Shaping an antibody against a pyridoxamine 5'-phosphate oxidase domain protein

The target was a bacterial pyridoxamine 5'-phosphate oxidase N-terminal domain-containing protein, with this sequence: MAQLTPGDVELLTGPHYATVVTLNPDGTPHATVTWIDAEDGHVLVNTAEGRRKARNLRRDPRAAVLVQADPYRWISITGTAVAAETGPVAEAHIDALSRRYDGRPWTPVDGQVRVRFRIRPDRIVRYG

The binder was an antibody Fv, whose heavy and light variable domains began as: VH: EVQLVESGGGLVQPGGSLRLSCAASGFNIIIYPMHWVRQAPGKGLEWVASIIPYFAATSYADSVKGRFTISADTSKNTAYLQMNSLRAEDTAVYYCARDEEDFIAYWGQGTLVTVSS VL: DIQMTQSPSSLSASVGDRVTITCRASQSIDYDLAWYQQKPGKAPKLLIYSADILNSGVPSRFSGSRSGTDFTLTISSLQPEDFATYYCQQNYSPRVTFGQGTKVEIK

Backbone model:
């Protein structure tokens, strides 16, 4: 089991975009660019129900997260989704992310259900 | 509110060029796959091109490859379609669309491109 | 590219009819299929994603199903506002493809 260092948390809680990789039903990777966060030694991914990463993680909790400040400073986390949180906590979290990345509050989308996945780090590779 | 507004359509002669714009509001395009989808008069929907702005990763339909270029300017929150060597069969309404990671939930109103002599 | 074969190309129906439209993928696409409704002069509107999940705000008379590579859109009781053209779309491949469309007309 790997632990996030203060430097890892700084990358994950800053303005850097993450690549999140999940597994499709046939085992092939699905990669997307998204906002990222960290809390209590976990990586947090906020998305919407119905998106492929959400469907993939609910079926197969294995994930990878790459966060880079630049090509010479990044971390790659192999992890396991251990929780999927919805409702007010997920809504407050996407609002906090919107303020960090876009400088404005989150505008709720009619009919969209936010879900926050809590990913336990299992292995971390660091460069820089 | 997520909105996509296309502009830049018009009448152009065969062999000419035209640049379409897709101004996005309510979200930052940098992390979302963006598509151009066209529809010739009386015909069905045809995917044209896609970009993931963060990676500058692009893909094109075979019918437009080498003639069209999709791009994005994240500082203006706008995607573009540069159309060169236009042909009569490129006549269509061109839609800009945002991918929701496996399905397209947000479409612009479309802009008409007419290629005629 | 993955070919999406949609049938019928058109149909005539009356208000209250049950309407079924099918779409066949040229290979397995799992559940990665969406259905769109388009009215003249308007952009497409998402009805169904992931083959059988109803988009929010879409009436419950719309439903989708999958059997292997065959996908079905059903309108259980056609309403006047449902006369439109319907498209399926696969999103299994980064190279998106649409069915050719099904026009639903008043009988």
């Amino acid at each position: 089991m790997a632990q996030l260092t203060p430097g890892d948390v700084e990358l994950l809680t800053g303005p850097h975009y993450a690549t999140v990789v999940t597994l499709n039903p046939d085992g092939t990777p699905h990669a997307t660019v998204t906002w990222i966060d960290a809390e209590d030694g976990h990586v947090l991914v906020n998305t919407a129900e119905g998106r492929r990463k959400a469907r993939n993680l609910r079926r197969d909790p294995r994930a990878a997260v790459l966060v880079q400040a630049d090509p010479y400073r990044w971390i790659s986390i192999t992890g396991t989704a251990v929780a999927a949180e919805t409702g007010p906590v997920a809504e407050a979290h996407i609002d906090a992310l919107s303020r960090r990345y876009d400088g404005r509050p989150w505008t709720p989308v009619d009919g969209q259900v936010r879900v926050r996945f809590r990913i336990r780090p299992d292995r971390i590779v660091r460069y820089g | 509110e997520v909105q996509l507004v296309e502009s830049g359509g018009g009448l152009v002669q065969p062999g000419g060029s035209l640049r379409l714009s897709c101004a996005a509001s309510g979200f930052n395009i940098i992390i979302y796959p963006m598509h151009w989808v066209r529809q010739a008069p009386g015909k069905g929907l045809e995917w044209v091109a896609s970009i993931i702005p963060y990676f500058a990763a692009t893909s094109y339909a075979d019918s437009v490859k080498g003639r069209f270029t999709i791009s994005a300017d994240t500082s203006k929150n706008t995607a573009y379609l540069q159309m060169n060597s236009l042909r009569a069969e490129d006549t269509a309404v061109y839609y800009c669309a945002r991918d929701e990671e496996d399905f397209i939930a947000y479409w612009g109103q479309g802009t008409l491109v007419t290629v005629s002599s | 590219d993955i070919q999406m074969t949609q049938s019928p190309s058109s149909l005539s129906a009356s208000v209250g009819d049950r309407v079924t439209i099918t779409c066949r993928a040229s290979q397995s696409i799992d559940y990665d299929l969406a259905w769109y409704q388009q009215k003249p002069g308007k952009a497409p509107k998402l009805l169904i994603y992931s083959a059988d999940i109803l988009n929010s705000g879409v009436p419950s008379r719309f439903s989708g199903s999958r059997s292997g590579t065959d996908f079905t859109l059903t309108i259980s009781s056609l309403q006047p506002e449902d006369f439109a053209t319907y498209y399926c779309q696969q999103n299994y491949s980064p190279r998106v493809t649409f069915g050719q469309g099904t026009k639903v007309e008043i009988k």

The site included a largely hydrophobic patch formed by target Tyr17, Val33 and Trp35, a basic stretch containing target Arg51, Arg52, Lys53 and Arg55, and a loop carrying target Pro25 and Asp26. In the starting design, the heavy loops CDR-H1 and CDR-H2 lay against the patch, the acidic CDR-H3 faced the basic stretch, and the light chain reached both that stretch and the loop.

All structures and outcomes described here came from computational prediction, and none was measured. Residues are numbered sequentially along each chain rather than by an antibody scheme, and those called heavy or light belong to the binder. Each variant was made from, and compared with, the best design up to that point, called the parent sequence.

The first swap was heavy Tyr54→Arg, in CDR-H2, where the tyrosine had rested against target Tyr17 and Val33. For binding to the target, it was predicted to be highly detrimental. The complex could not be modelled reliably, so there were no new contacts to read. A flexible, charged side chain was plausibly a poor substitute for a ring on this hydrophobic surface.

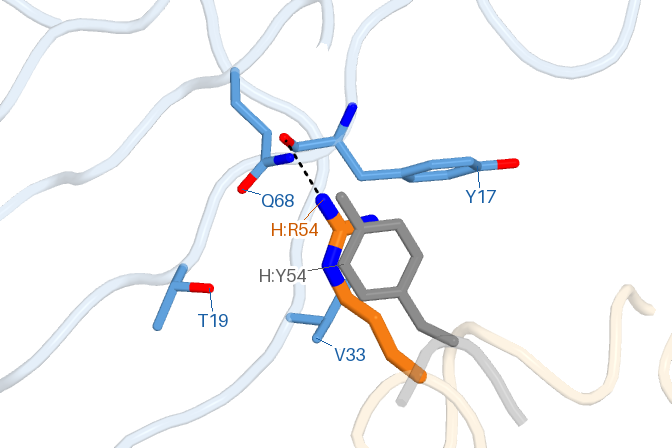
Heavy Tyr54→Arg, with the old side chain in gray, the new one in orange, and target Tyr17, Thr19, Val33 and Gln68 in blue. These views use one predicted model apiece and draw its polar contacts as dashes; the text goes by what most predictions agree on, which may be fewer bonds.

The next variant combined heavy Ile30→Phe and Tyr54→Phe with light Ser50→Asn and Tyr92→Met. Both heavy residues had touched target Tyr17, with the tyrosine also reaching Val33, while light Ser50 and Tyr92 had hydrogen-bonded to target Arg55 and Asp26, respectively. By the prediction, this variant probably bound far less strongly. No dependable arrangement of the complex emerged, and the loss could not be assigned to any one swap.

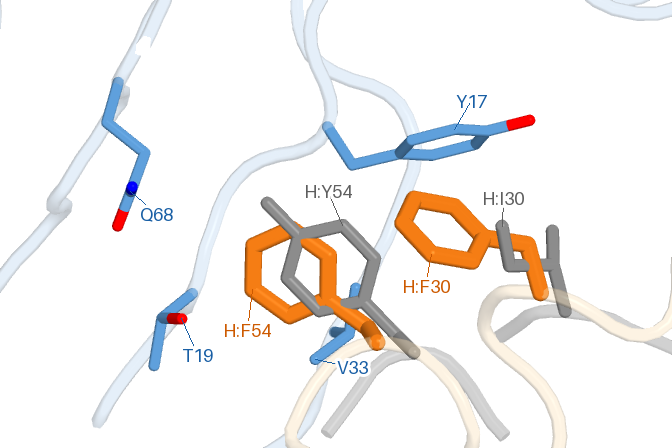
Heavy Tyr54→Phe and Ile30→Phe beside target Tyr17, Thr19, Val33 and Gln68.

Heavy Ile30→Val trimmed one carbon from a CDR-H1 side chain that leaned on target Tyr17. The modelled complex was likely about as tight as that of the parent sequence, and the swap was not kept. Valine still met the same ring, which suggested that the extra carbon contributed little.

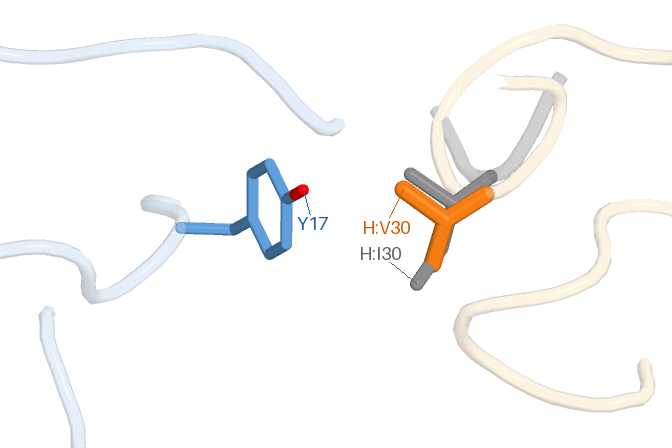
Heavy Ile30→Val next to target Tyr17.

Heavy Asn28→Val, Glu101→Asp and Phe103→Tyr were then tried with light Asp30→Asn. Heavy Glu101 had lain against target His30, Thr32, Arg51 and Lys53, holding the lysine by a salt bridge and a hydrogen bond to its backbone. Heavy Asn28 had only grazed target Tyr17, Asp102 and Arg104, heavy Phe103 had no consistent partner, and light Asp30 had touched target Pro25. The binder bearing these swaps was expected to stick less well than the parent sequence.

Heavy Asp101 kept the salt bridge, heavy Tyr103 hydrogen-bonded to target Arg51, and heavy Val28 met target Asp102. However, light Asn30 scarcely reached target Pro25, and light Asp32 lost its salt bridge to target Arg55. The light-chain losses may have outweighed the gains, a reminder that new contacts need not add up to a better design.

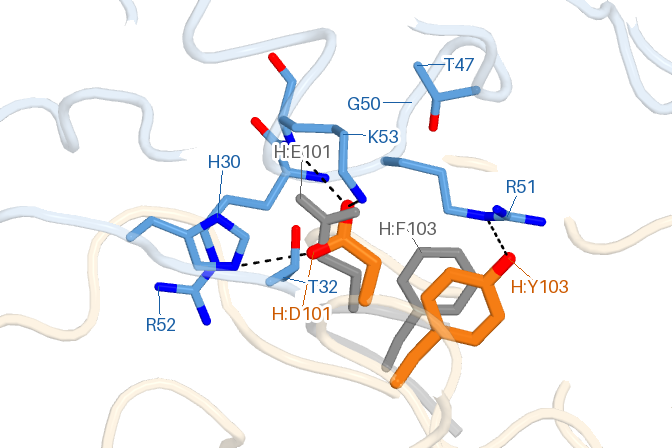
Heavy Glu101→Asp and Phe103→Tyr among target residues including His30, Arg51, Arg52 and Lys53.

Another variant paired heavy Ile31→Tyr with light Ser56→Asn. The isoleucine had sat on target Tyr17 and Val33, and the serine had brushed target Asp110 and Gly111. Our model suggested that the pair greatly hindered recognition of the target. Heavy Tyr31 still touched target Tyr17 and hydrogen-bonded to Trp35 but no longer met Val33, while light Asn56 bonded to the backbone of target Asp110. The larger ring may have fitted the patch poorly, although neither swap was tested alone.

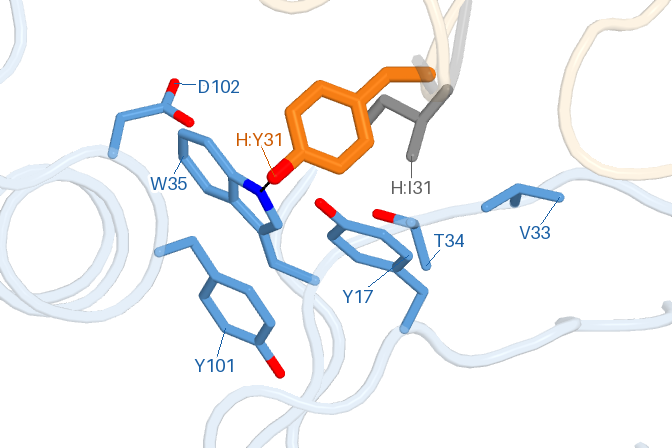
Heavy Ile31→Tyr with target residues including Tyr17, Val33 and Trp35.

Heavy Glu101→Asp returned, this time with light Tyr92→Trp in CDR-L3. The glutamate had contacted target His30, Thr32, Arg51 and Lys53, and the tyrosine had hydrogen-bonded to target Asp26. With both swaps in place, the target was predicted to be engaged better, and this variant became the parent sequence.

Heavy Asp101 retained contact with target Arg51 and the salt bridge to Lys53. Light Trp92 spread over target Asn24, Pro25 and Arg52, and its backbone hydrogen-bonded to that arginine. Elsewhere, heavy Phe55 reached target Thr19, and light Asp30 formed a salt bridge with target Arg55. A broad indole ring suits proline and arginine surfaces, which offered a plausible explanation, but the credit belonged to the pair.

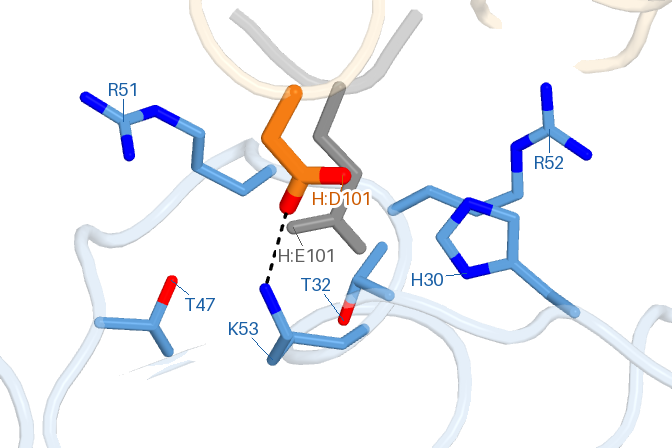
Heavy Glu101→Asp near target His30, Thr32, Thr47, Arg51, Arg52 and Lys53.

Heavy Asp102→Glu lengthened a CDR-H3 acid that had hydrogen-bonded to target His30 and engaged both the charge and the backbone of target Arg52. Its computed effect on binding was roughly neutral, so the parent sequence stood. Glutamate lost the bond to the backbone but kept the other contacts, suggesting room for either length.

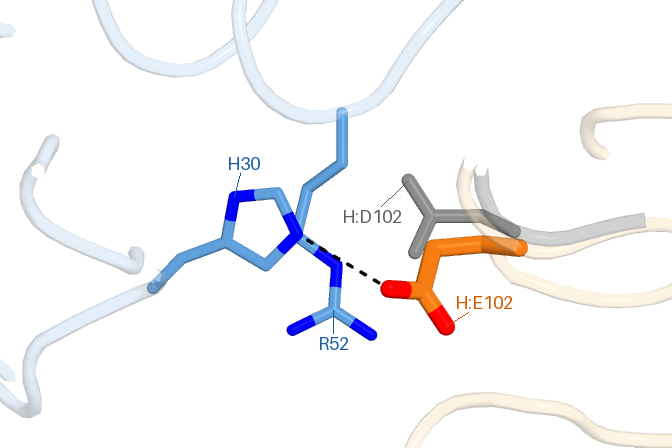
Heavy Asp102→Glu with target His30 and Arg52.

Heavy Ile31→Glu, Tyr54→Gly, Phe55→Ile and Glu100→Val came together. The first three positions had between them covered target Tyr17, Thr19, Val33 and Trp35, and the backbone of heavy Glu100 had hydrogen-bonded to target Arg51. This variant was predicted to bind much less strongly, and it could not be placed on the target with confidence. Removing two rings and putting a charge on the hydrophobic patch was a likely cause, though the effects could not be separated.

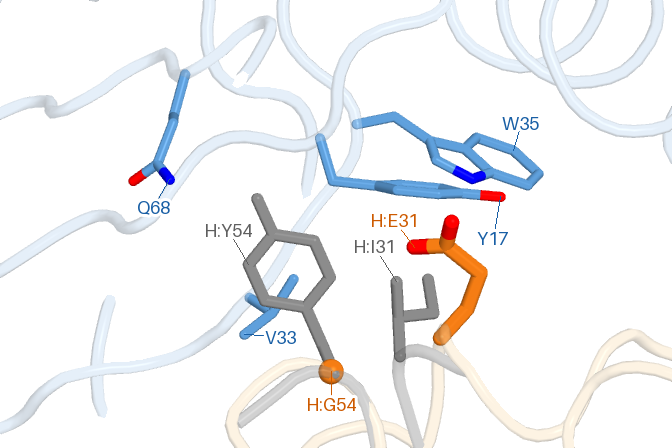
Heavy Ile31→Glu and Tyr54→Gly, laid onto the parent's pose, with target Tyr17, Val33, Trp35 and Gln68.

Heavy Phe27→Tyr, Ile30→Leu and Tyr54→Ser were combined with light Trp92→Pro. Heavy Phe27 had just skimmed target Arg104, heavy Ile30 and Tyr54 had shared target Tyr17, and the tryptophan had covered target Asn24, Pro25 and Arg52. The modelled complex was likely far looser than with the parent sequence, and its geometry was too uncertain to interpret. Losing aromatic surface on both chains at once may have been responsible.

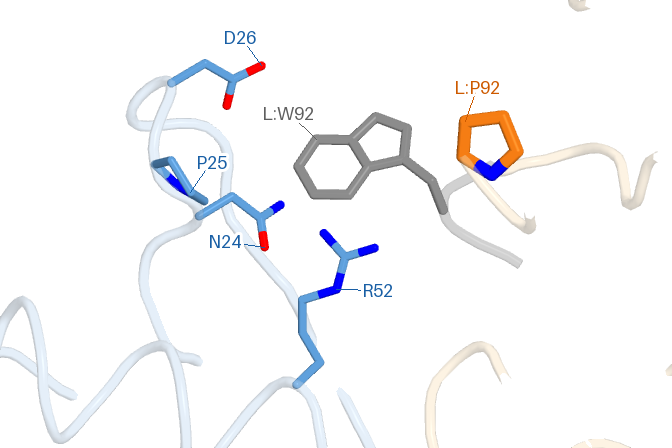
Light Trp92→Pro beside target Asn24, Pro25, Asp26 and Arg52.

Heavy Phe55→Ser put a small polar side chain where a CDR-H2 ring had contacted target Thr19 and Val33. The binder bearing it was expected to stick far worse than the parent sequence. Serine made no lasting contact with the target. Because this swap came alone, it gave good grounds to infer that the ring's packing mattered.

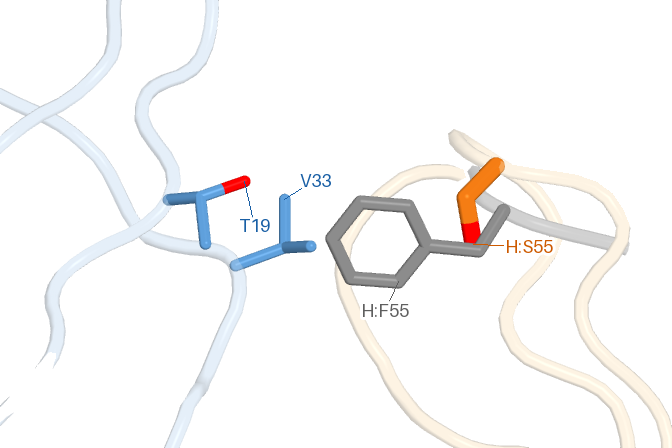
Heavy Phe55→Ser with target Thr19 and Val33.

Heavy Asp102→Asn removed the charge from the residue that had bonded to target His30 and formed a salt bridge with target Arg52. Our model suggested that recognition was essentially unaffected, and the swap was not carried forward. Asparagine simply rested against target Arg52, while neighbouring heavy Asp101 gained contact with that arginine and a hydrogen bond to the backbone of target Lys53. Either the neighbour compensated or the salt bridge had been worth little.

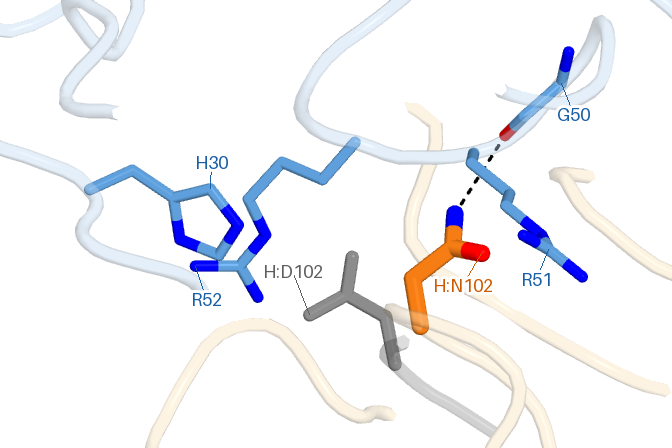
Heavy Asp102→Asn near target His30, Gly50, Arg51 and Arg52.

Heavy Phe55→Tyr added a hydroxyl to the ring lying on target Thr19 and Val33. With it in place, the target was engaged better in the prediction, and the variant became the parent sequence. Tyrosine stayed against target Val33 and now hydrogen-bonded to Thr19. It apparently preserved the packing that serine had lost while satisfying a polar group at the edge of the patch.

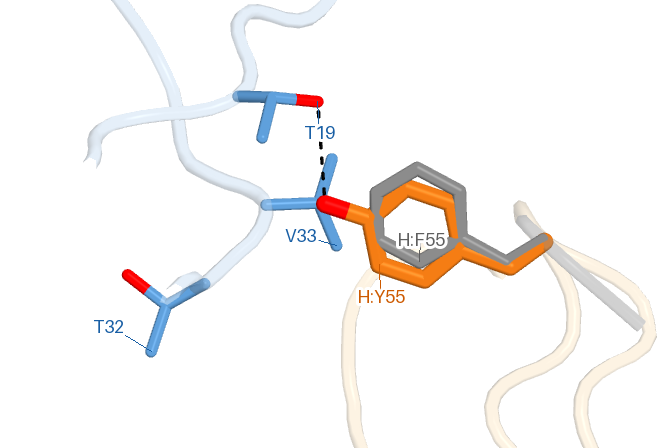
Heavy Phe55→Tyr with target Thr19, Thr32 and Val33.

The next variant carried heavy Tyr54→Phe, Glu100→Tyr, Asp101→Tyr and Asp102→Gln. The original tyrosine had touched target Tyr17 and Val33, and the three acids had formed salt bridges with target Arg51, Lys53 and Arg52, respectively. For predicted binding, the combination was strongly detrimental. Heavy Phe54 kept its packing, but neither new tyrosine found a stable partner, and heavy Gln102 made only glancing contact. Stripping these acids from a loop facing a basic surface seemed the likeliest cause, though no swap was isolated.

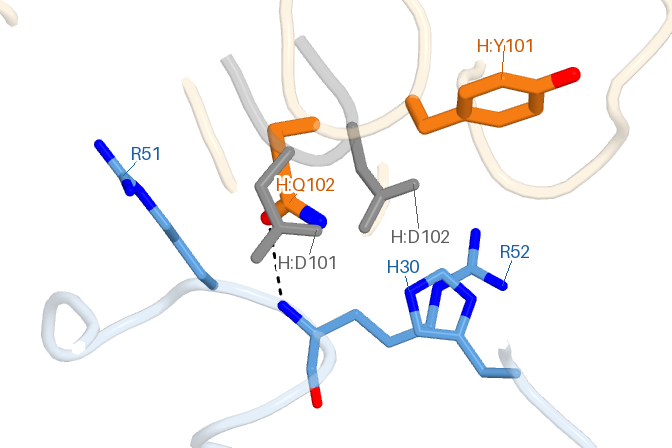
Heavy Asp101→Tyr and Asp102→Gln, with the parent laid onto the new pose, beside target His30, Arg51 and Arg52.

Heavy Tyr54→Ala left a methyl group where the ring had spanned target Tyr17 and Val33. By the model's estimate, this variant probably bound less strongly. Alanine still touched target Val33 but no longer reached Tyr17. Together with the larger loss for arginine, this suggested that the position favored hydrophobic reach, and that a long charged side chain was a worse substitute than a small nonpolar one.

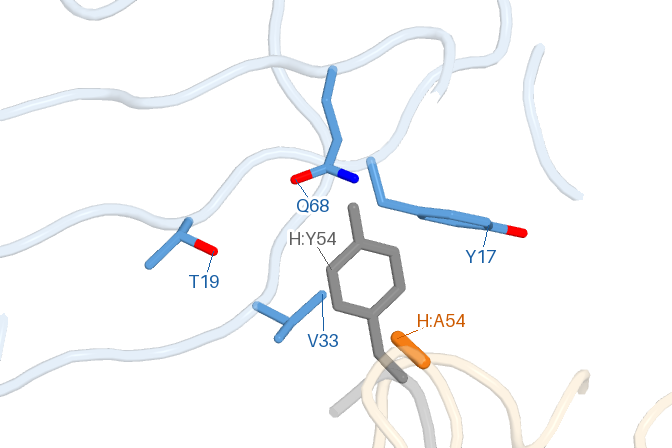
Heavy Tyr54→Ala beside target Tyr17, Thr19, Val33 and Gln68.

Heavy Asp101→Glu, Asp102→Glu and Phe103→Val were tried with light Asp52→Asn. Heavy Asp101 had contacted target Arg51 and Lys53, heavy Asp102 had paired with target Arg52, heavy Phe103 had grazed target Arg51, and light Asp52 had no regular partner. The computed complex was likely tighter than with the parent sequence, and all four swaps were kept.

Heavy Glu101 now formed its salt bridge with target Arg51 and hydrogen-bonded to Thr47. Heavy Glu102 bonded to target His30 and lay along Arg52, and heavy Val103 settled against target Arg51. Light Asn52 still had no steady partner, and light Ser56 lost its contacts with target Asp110. Since the swap at heavy 102 had been neutral alone, and that at heavy 101 restored the starting residue, the gain may have reflected a joint refitting of CDR-H3 around target Arg51.

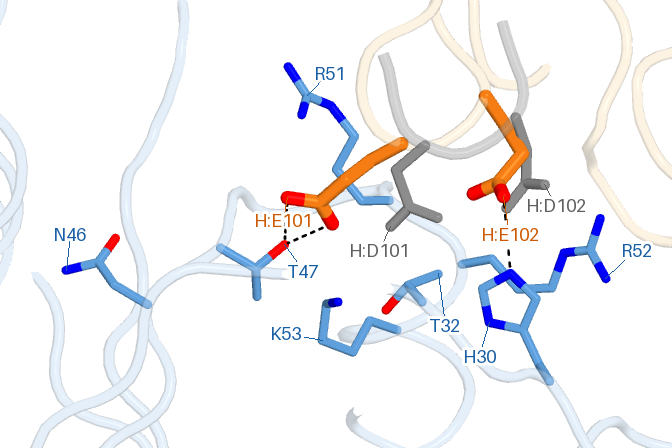
Heavy Asp101→Glu and Asp102→Glu among target residues including His30, Thr47, Arg51, Arg52 and Lys53.

That variant was the best overall, with a confidently modelled interface and predicted binding far better than at the start. Its net changes were heavy Phe55→Tyr, Asp102→Glu and Phe103→Val, and light Asp52→Asn and Tyr92→Trp.

The final sequence was: VH: EVQLVESGGGLVQPGGSLRLSCAASGFNIIIYPMHWVRQAPGKGLEWVASIIPYYAATSYADSVKGRFTISADTSKNTAYLQMNSLRAEDTAVYYCARDEEEVIAYWGQGTLVTVSS VL: DIQMTQSPSSLSASVGDRVTITCRASQSIDYDLAWYQQKPGKAPKLLIYSANILNSGVPSRFSGSRSGTDFTLTISSLQPEDFATYYCQQNWSPRVTFGQGTKVEIK

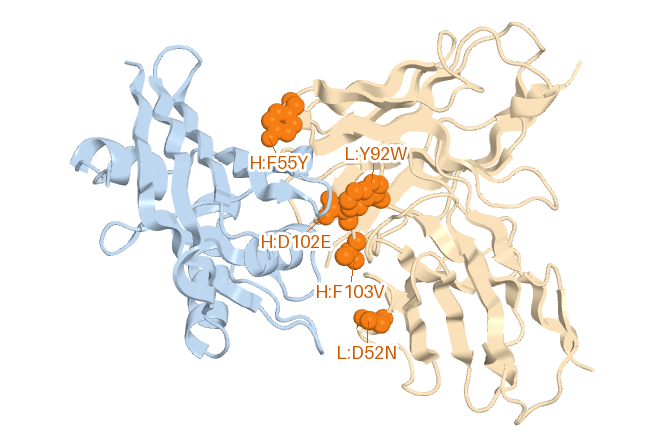
The whole final complex, with the target in pale blue, the binder in pale orange, and side chains that differ from the start as orange spheres.

On the patch around target Tyr17, Val33 and Trp35, the predictions favored aliphatic side chains in CDR-H1 and rings in CDR-H2: isoleucine or valine at heavy 30, isoleucine at heavy 31, and tyrosine at heavy 54 and 55, the latter also bonding to target Thr19. Single swaps made the evidence clearest for those two rings.

Against the basic stretch, they favored an acidic CDR-H3, with glutamate at heavy 100 and an acid at heavy 101, whereas heavy 102 accepted aspartate, glutamate or asparagine. Light Asp30 and Asp32 supplied further charge partners for target Arg55 and Arg52. Valine at heavy 103 and tryptophan at light 92 added packing against target arginines, although each was favored only in combination. The predictions argued against small or positively charged residues at heavy 54 and a small polar one at heavy 55, and, less directly, against a bulky or charged residue at heavy 31 and removing the acids at heavy 100 to 102 together.